# Side-chain recognition between a minibinder and an HTH asnC-type domain-containing protein

The target was an HTH asnC-type domain-containing protein.

Target sequence: MQNAVKLDEIDHKIMNLLYENARISVSEIGRIISMTQPAVKERINKLEDQGVIAAYRTKFEPSKINQNIQAFIMFKTSQCSDFIQYCNAAPEVTDLYRISGEFNYMMKVMSDSMDSLAAFLDSLMQFGLSSPLIVLKSEFEEKLSF

Starting minibinder sequence: SNAAKAMVAEFRRLARLYQQRADALGDPESALASQFLNFLARQYDKVGRDNARAVRDGDRDRARRLAERMRFIVLPMRGLERLYNQ

Predicted structure:
Amino acid sequence: MQNAVKLDEIDHKIMNLLYENARISVSEIGRIISMTQPAVKERINKLEDQGVIAAYRTKFEPSKINQNIQAFIMFKTSQCSDFIQYCNAAPEVTDLYRISGEFNYMMKVMSDSMDSLAAFLDSLMQFGLSSPLIVLKSEFEEKLSF
Amino acid sequence: SNAAKAMVAEFRRLARLYQQRADALGDPESALASQFLNFLARQYDKVGRDNARAVRDGDRDRARRLAERMRFIVLPMRGLERLYNQ
């Protein structure tokens, strides 16, 4: 692939360490993989410049920020542009995917109550039909290995 | 209608089963399932009343859309029913 990046074993080690702790210091990475701080920093800069590291994001614990209700909403709409714009503006929507099948979108919604979820589902009726799926338990998320 | 009331009763019955499991086992997943089923029952009842009005008014397109929404409310309930029986 023309946009494929060649990653070596050192790159994979750095990626695993950053995956486990994005706040890990360049100094500590160097100690773990036996490299100098400038060499580690150059590798990280490469991963950022090449877009292998797309972003640094903080993960919050949902129960500690009043996001106790998690739902996936399967959605069917013919008003795609207006729907996407509405979801983008909605603070409840953390993820939106265009998918194949009878439902053409799937979204993840975080809410503090069933009443708030209900109000959001009602607001979506103007764009189409929803089928909400409550998240009973998160077994794991964003599991990666390099 | 009687069919819509029967379906709401199915939601409520399954919610009670999950609540009984939650009470017996201290299981937060079952408590959340019960809460969600009661929410779905309320949505089904509301949409069912709107559907009945659309049928009486002869608004066939609206009645069809509401009936489809009612079907999509039933889908997650049937999933929780299958899960309960596992």

All structures and binding outcomes described here were computed, not measured.

## Helix 2 and the target's helical face

The first step paired the binder mutations F39M and I73L, and their predicted effect on binding was strongly positive. On helix 2, F39 had rested against target M114, A118 and L121. Methionine kept these partners and reached target L117, while binder L32 gained a contact with target M114. On helix 3, neither I73 nor L73 touched the target consistently. A flexible side chain may have fitted this nonpolar surface better than a rigid ring, but neither mutation was tested alone. Both entered the working design.

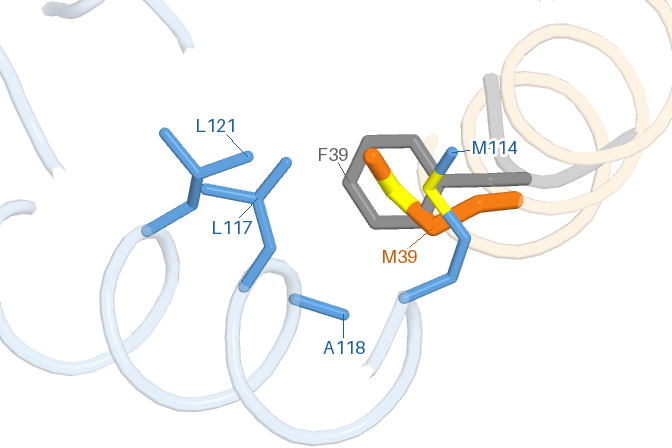
F39M beside target M114, L117, A118 and L121, with the old side chain in gray, the new one in orange and target residues in blue. Each close-up shows one of several predicted models, with close polar atoms joined by dashes; only those that persist from model to model count as bonds in the text.

## Helix 3 along the target's strands

E68L, on helix 3, left the predicted affinity essentially unaltered and was not kept. The glutamate had formed a salt bridge with target K76 but also lay near the like charge of target E102. Leucine retained only the packing against target L129, so the loss of an attraction and a repulsion may have roughly cancelled.

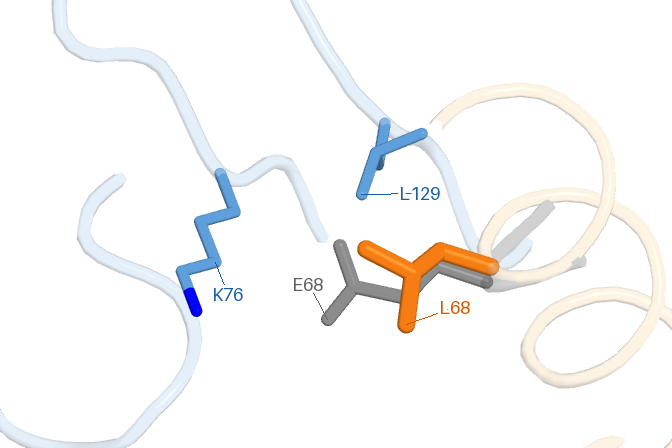
E68L with target K76 and L129.

According to the prediction, F72L with P76V made the binder worse at holding the target. L72 still met target F103 and L129 but lost the packing and backbone hydrogen bond that F72 had made with target S131. Binder P76 had sat against target P132, whereas valine only grazed S131 and P132. The salt bridge from binder E68 to target K76 also disappeared. Either mutation could have loosened helix 3, and both were set aside.

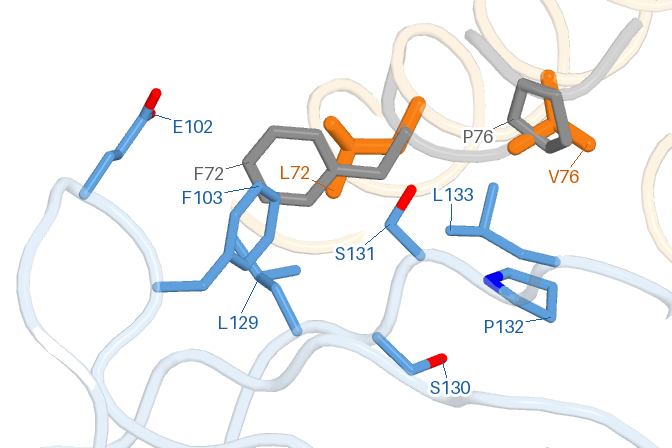
F72L and P76V with target residues including F103, L129, S131 and P132.

## The nonpolar center and its margins

With F36V, predicted binding weakened sharply, and the working design kept F36. From helix 2, the ring had spanned target M114, in a helix, and P132 and I134, in a strand. Valine no longer reached P132, and binder L32, M39 and F72 lost packing against target M114, L117 and S131, respectively. The smaller side chain probably left a hollow that unsettled its neighbors.

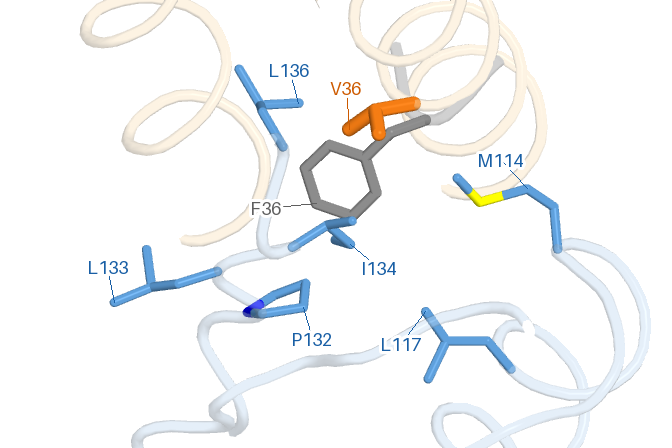
F36V with target residues including M114, P132 and I134.

In the next step, K46H and L80Y together lowered computed binding greatly, and neither was retained. On helix 2, K46 had formed a salt bridge with target D122, while the shorter, mostly neutral histidine found no lasting partner. On helix 3, tyrosine packed against target L136, which L80 had only brushed, but binder E68, F72 and P76 each lost a contact. The missing charge, the added bulk or both could have been responsible.

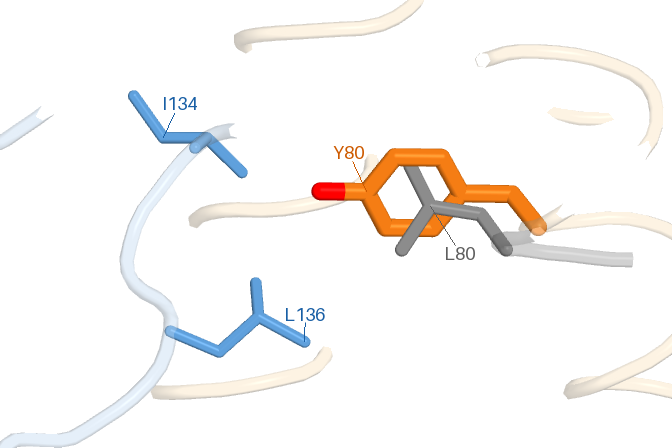
L80Y with target I134 and L136.

## Helix 3 from target M125 to S131

Set against the working design, the L66R variant was practically indistinguishable in predicted binding and was not adopted. L66 had made no stable contact with the target, and arginine reached target M125. Any benefit from that packing may have been offset by the cost of restraining a long, charged side chain.

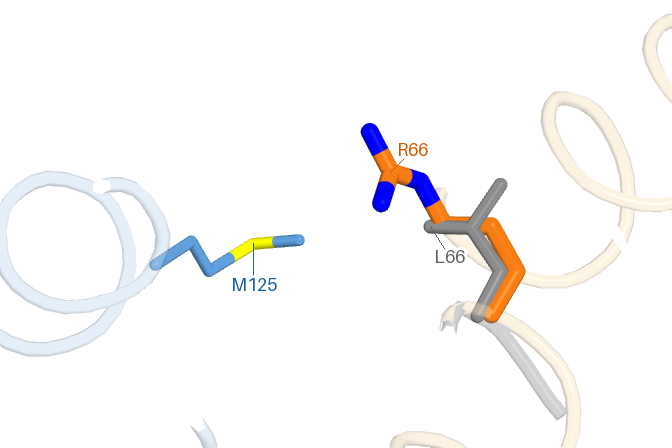
L66R with target M125.

The predicted effect of R65F on binding was positive. Arginine had only skimmed target L129, whereas phenylalanine lay against target M125, G128 and L129. The ring plausibly covered this nonpolar patch better, helped by the close approach that a glycine allows. The gain came despite the loss of the salt bridge between binder E68 and target K76, and F65 joined the working design.

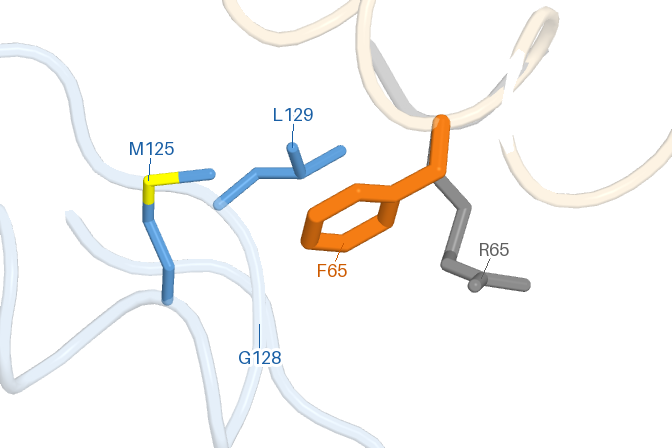
R65F with target M125, G128 and L129.

F72Y left the computed affinity in the same class, so F72 stayed. Tyrosine preserved the packing against target F103, L129 and S131 and the backbone hydrogen bond to S131. It also packed against target K76 and E102 and hydrogen-bonded to both. Polar groups must shed water to pair with one another, which may explain why the new bonds brought no clear benefit.

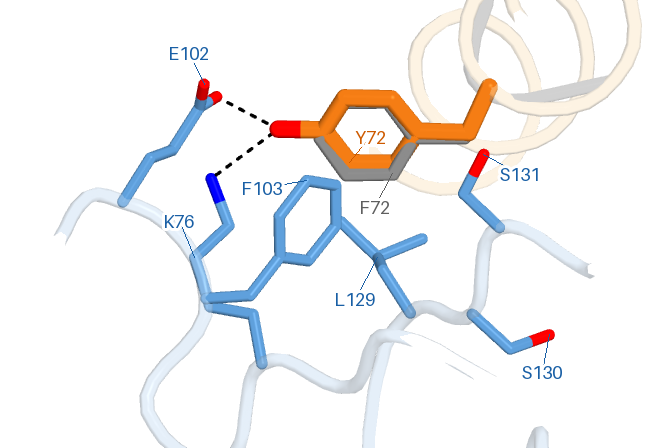
F72Y with target K76, E102, F103, L129, S130 and S131.

## The packing face of helix 2

In the model, M39V made the binder worse at holding the target, and M39 was retained. Valine still touched target M114 and A118 but fell short of L117 and L121. Binder F36 and Q43 picked up those two residues, respectively, and binder E68 regained its salt bridge to target K76. These adjustments apparently could not replace the reach of methionine.

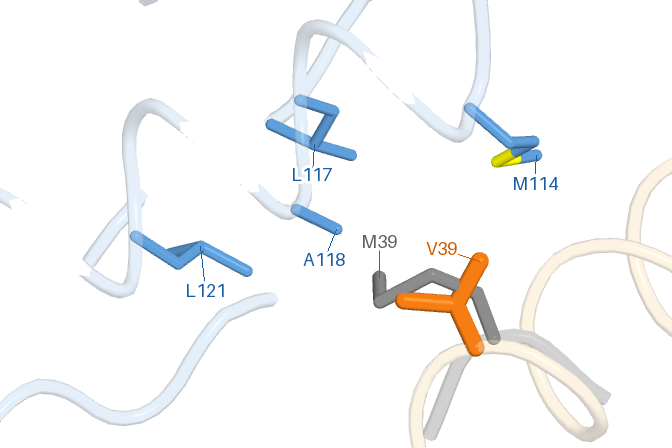
M39V with target M114, L117, A118 and L121.

With A33Y, modelled binding fell steeply, and the mutation was discarded. Alanine had made only glancing contact with target L136. Tyrosine packed against it, but binder E29, M39 and P76 lost their contacts with target K137, M114 and P132, respectively. The large ring seems to have wedged the surfaces apart where a methyl group had let them settle.

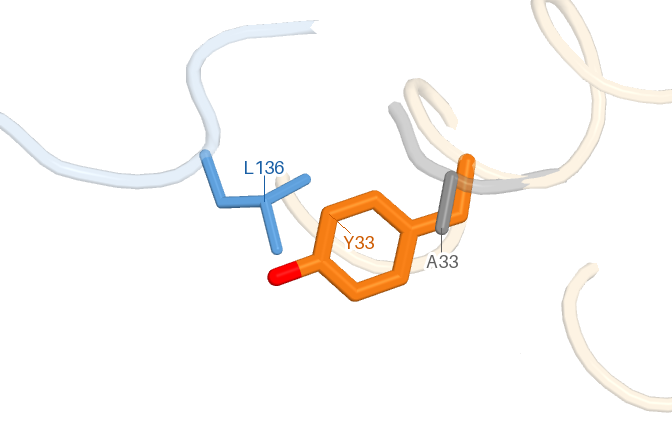
A33Y with target L136.

## The flanks of helix 3 and the center between the helices

Together, F65Q and P76N lowered predicted binding by a wide margin, and the working design was unchanged. Glutamine gave up the ring's hold on target M125, G128 and L129. Asparagine exchanged proline's packing against target P132 for a hydrogen bond to its backbone. Binder L32 also parted from target M114 and I134, and binder F72 lost its backbone hydrogen bond to target S131. The new polar bond probably could not repay so much lost contact, although each mutation's share remained unknown.

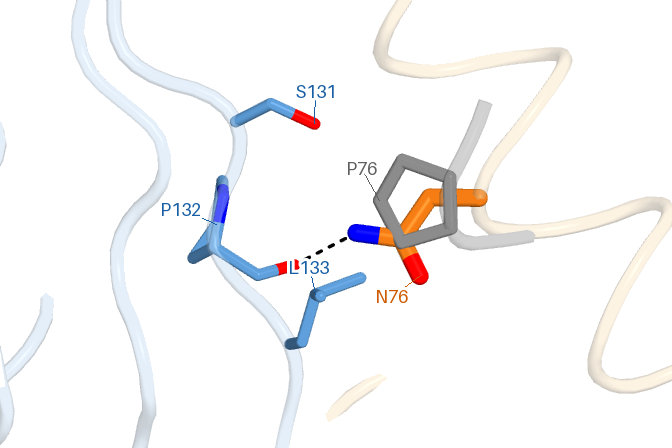
P76N with target S131, P132 and L133.

Compared with the working design, the E68K variant was predicted to bind about equally well and was not carried forward. Lysine kept the contact with target L129 and removed the like-charge pairing with target E102, but binder R71 lost its salt bridge to E102. Together with E68L, this suggested that charge at position 68 mattered little overall.

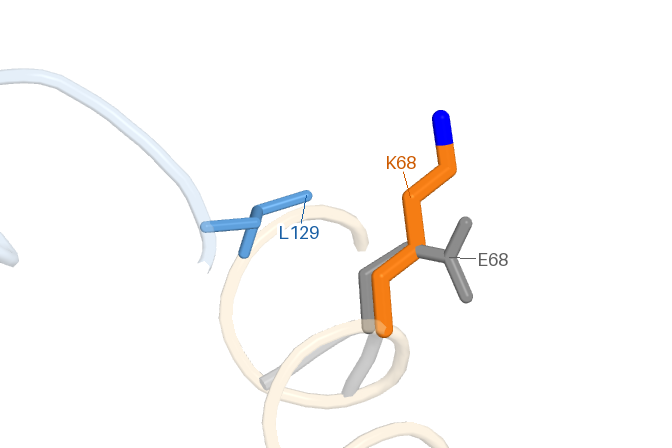
E68K with target L129.

F36V was tried again, now with F65 present, and its computed effect on binding was strongly negative. Valine again kept target M114 and I134 and lost P132. This time binder L32 and Q35 came away from target M114, and binder E29 from target L136. The added packing on helix 3 had evidently not made the central ring dispensable, and F36 remained.

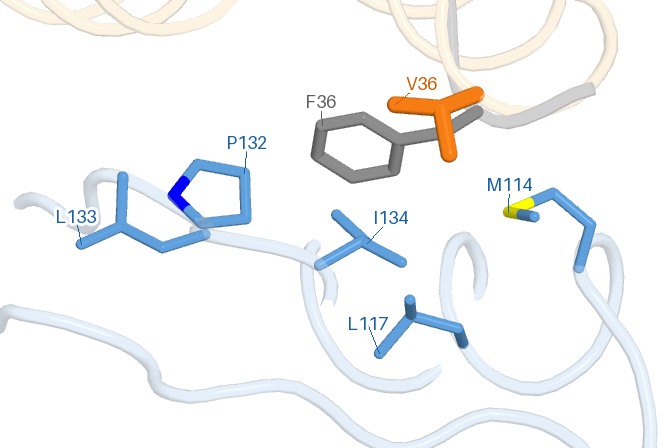
F36V with target M114, L117, P132, L133 and I134.

## Helix 3 over target S130 and P132

For R69Q, the predicted affinity improved. Both side chains packed against target M125 and L129 and hydrogen-bonded to the backbone of target S130, although glutamine lacked arginine's further bond to that serine. Binder F36, Q43 and V47 gained contacts with target L133, A118 and M125, respectively, while binder L32 lost target M114. The shorter, neutral residue may have let helix 2 seat more closely. Q69 became part of the working design.

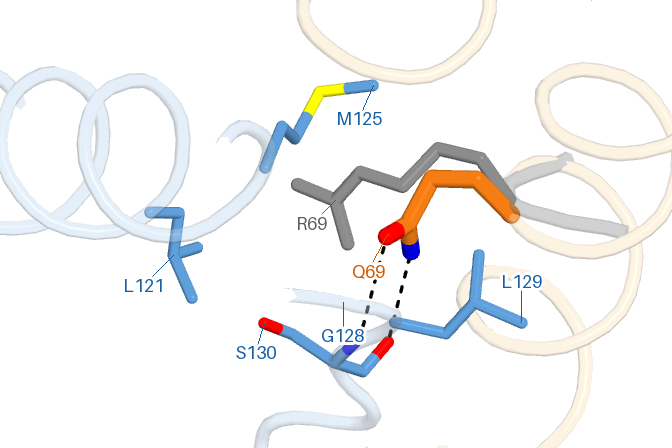
R69Q with target residues including M125, L129 and S130.

By the prediction, E68L combined with P76I left the binder less able to hold the target, and the pair was dropped. L68 still met target L129, now without a like charge near target E102, and isoleucine met target P132 as proline had. Binder L32 regained target M114, but binder F36 lost target L133, and binder R71 and F72 both lost target E102. Since E68L alone had been neutral in an earlier background, P76I was the likelier cause, though its own contacts did not show why.

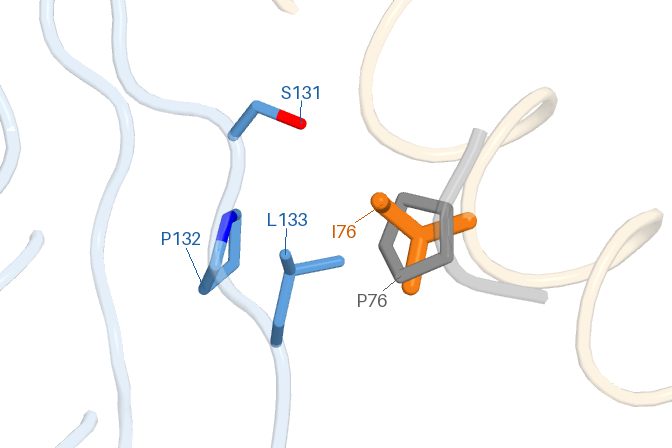
P76I with target S131, P132 and L133.

With P76W, predicted binding weakened greatly, and P76 was kept. Tryptophan extended proline's contact with target P132 to S131 and L133 and hydrogen-bonded to S131. Binder L32 again regained target M114. However, binder F36 and Q69 lost packing against target L133 and M125, respectively, and the salt bridge from binder R71 to target E102 broke. The bulky indole probably made its contacts at the expense of the surrounding fit.

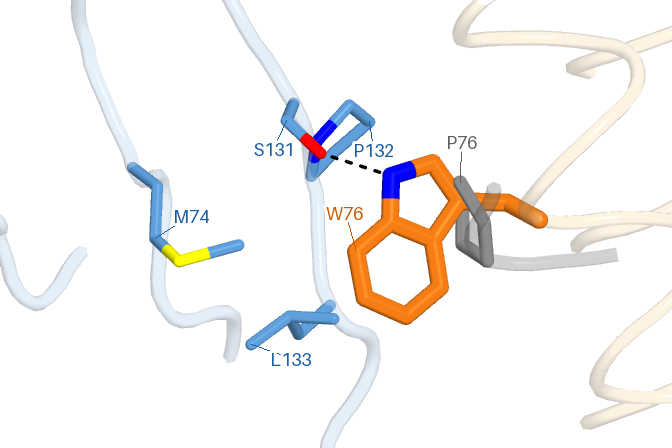
P76W with target M74, S131, P132 and L133.

## The interface as a whole

The best design of the series carried F39M, R65F, R69Q and I73L. Its predicted binding was far better than that of the starting design, and its interface was modelled with confidence.

Final sequence: SNAAKAMVAEFRRLARLYQQRADALGDPESALASQFLNMLARQYDKVGRDNARAVRDGDRDRARFLAEQMRFLVLPMRGLERLYNQ

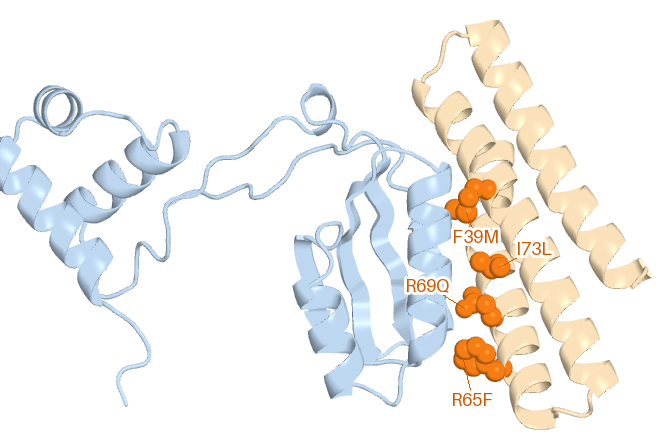
The whole final complex, with the target in pale blue, the binder in pale orange and the side chains that differ from the start as orange spheres.

The predictions favored nonpolar side chains sized to their sites. On binder helix 2, that meant phenylalanine at 36 to bridge target M114 and the strand from P132 to I134, and a long, flexible methionine at 39 to reach target L117 and L121. On helix 3, they favored phenylalanine at 65 over target M125, G128 and L129, glutamine at 69 beside the backbone of target S130, and a compact proline at 76 against target P132. Phenylalanine and tyrosine served about equally at 72. The case for an aromatic ring there, for leucine at 73 and for lysine at 46 opposite target D122 rested on paired mutations and was less certain.

Binder positions 66 and 68 tolerated the changes of charge that were tried. The predictions disfavored shortening 36 or 39 to valine and placing large rings at 33 or 76. Polar replacements at 65 and 76, tested together, also fared poorly. Added contacts were an unreliable guide, since several came with the loss of existing packing elsewhere along the two helices.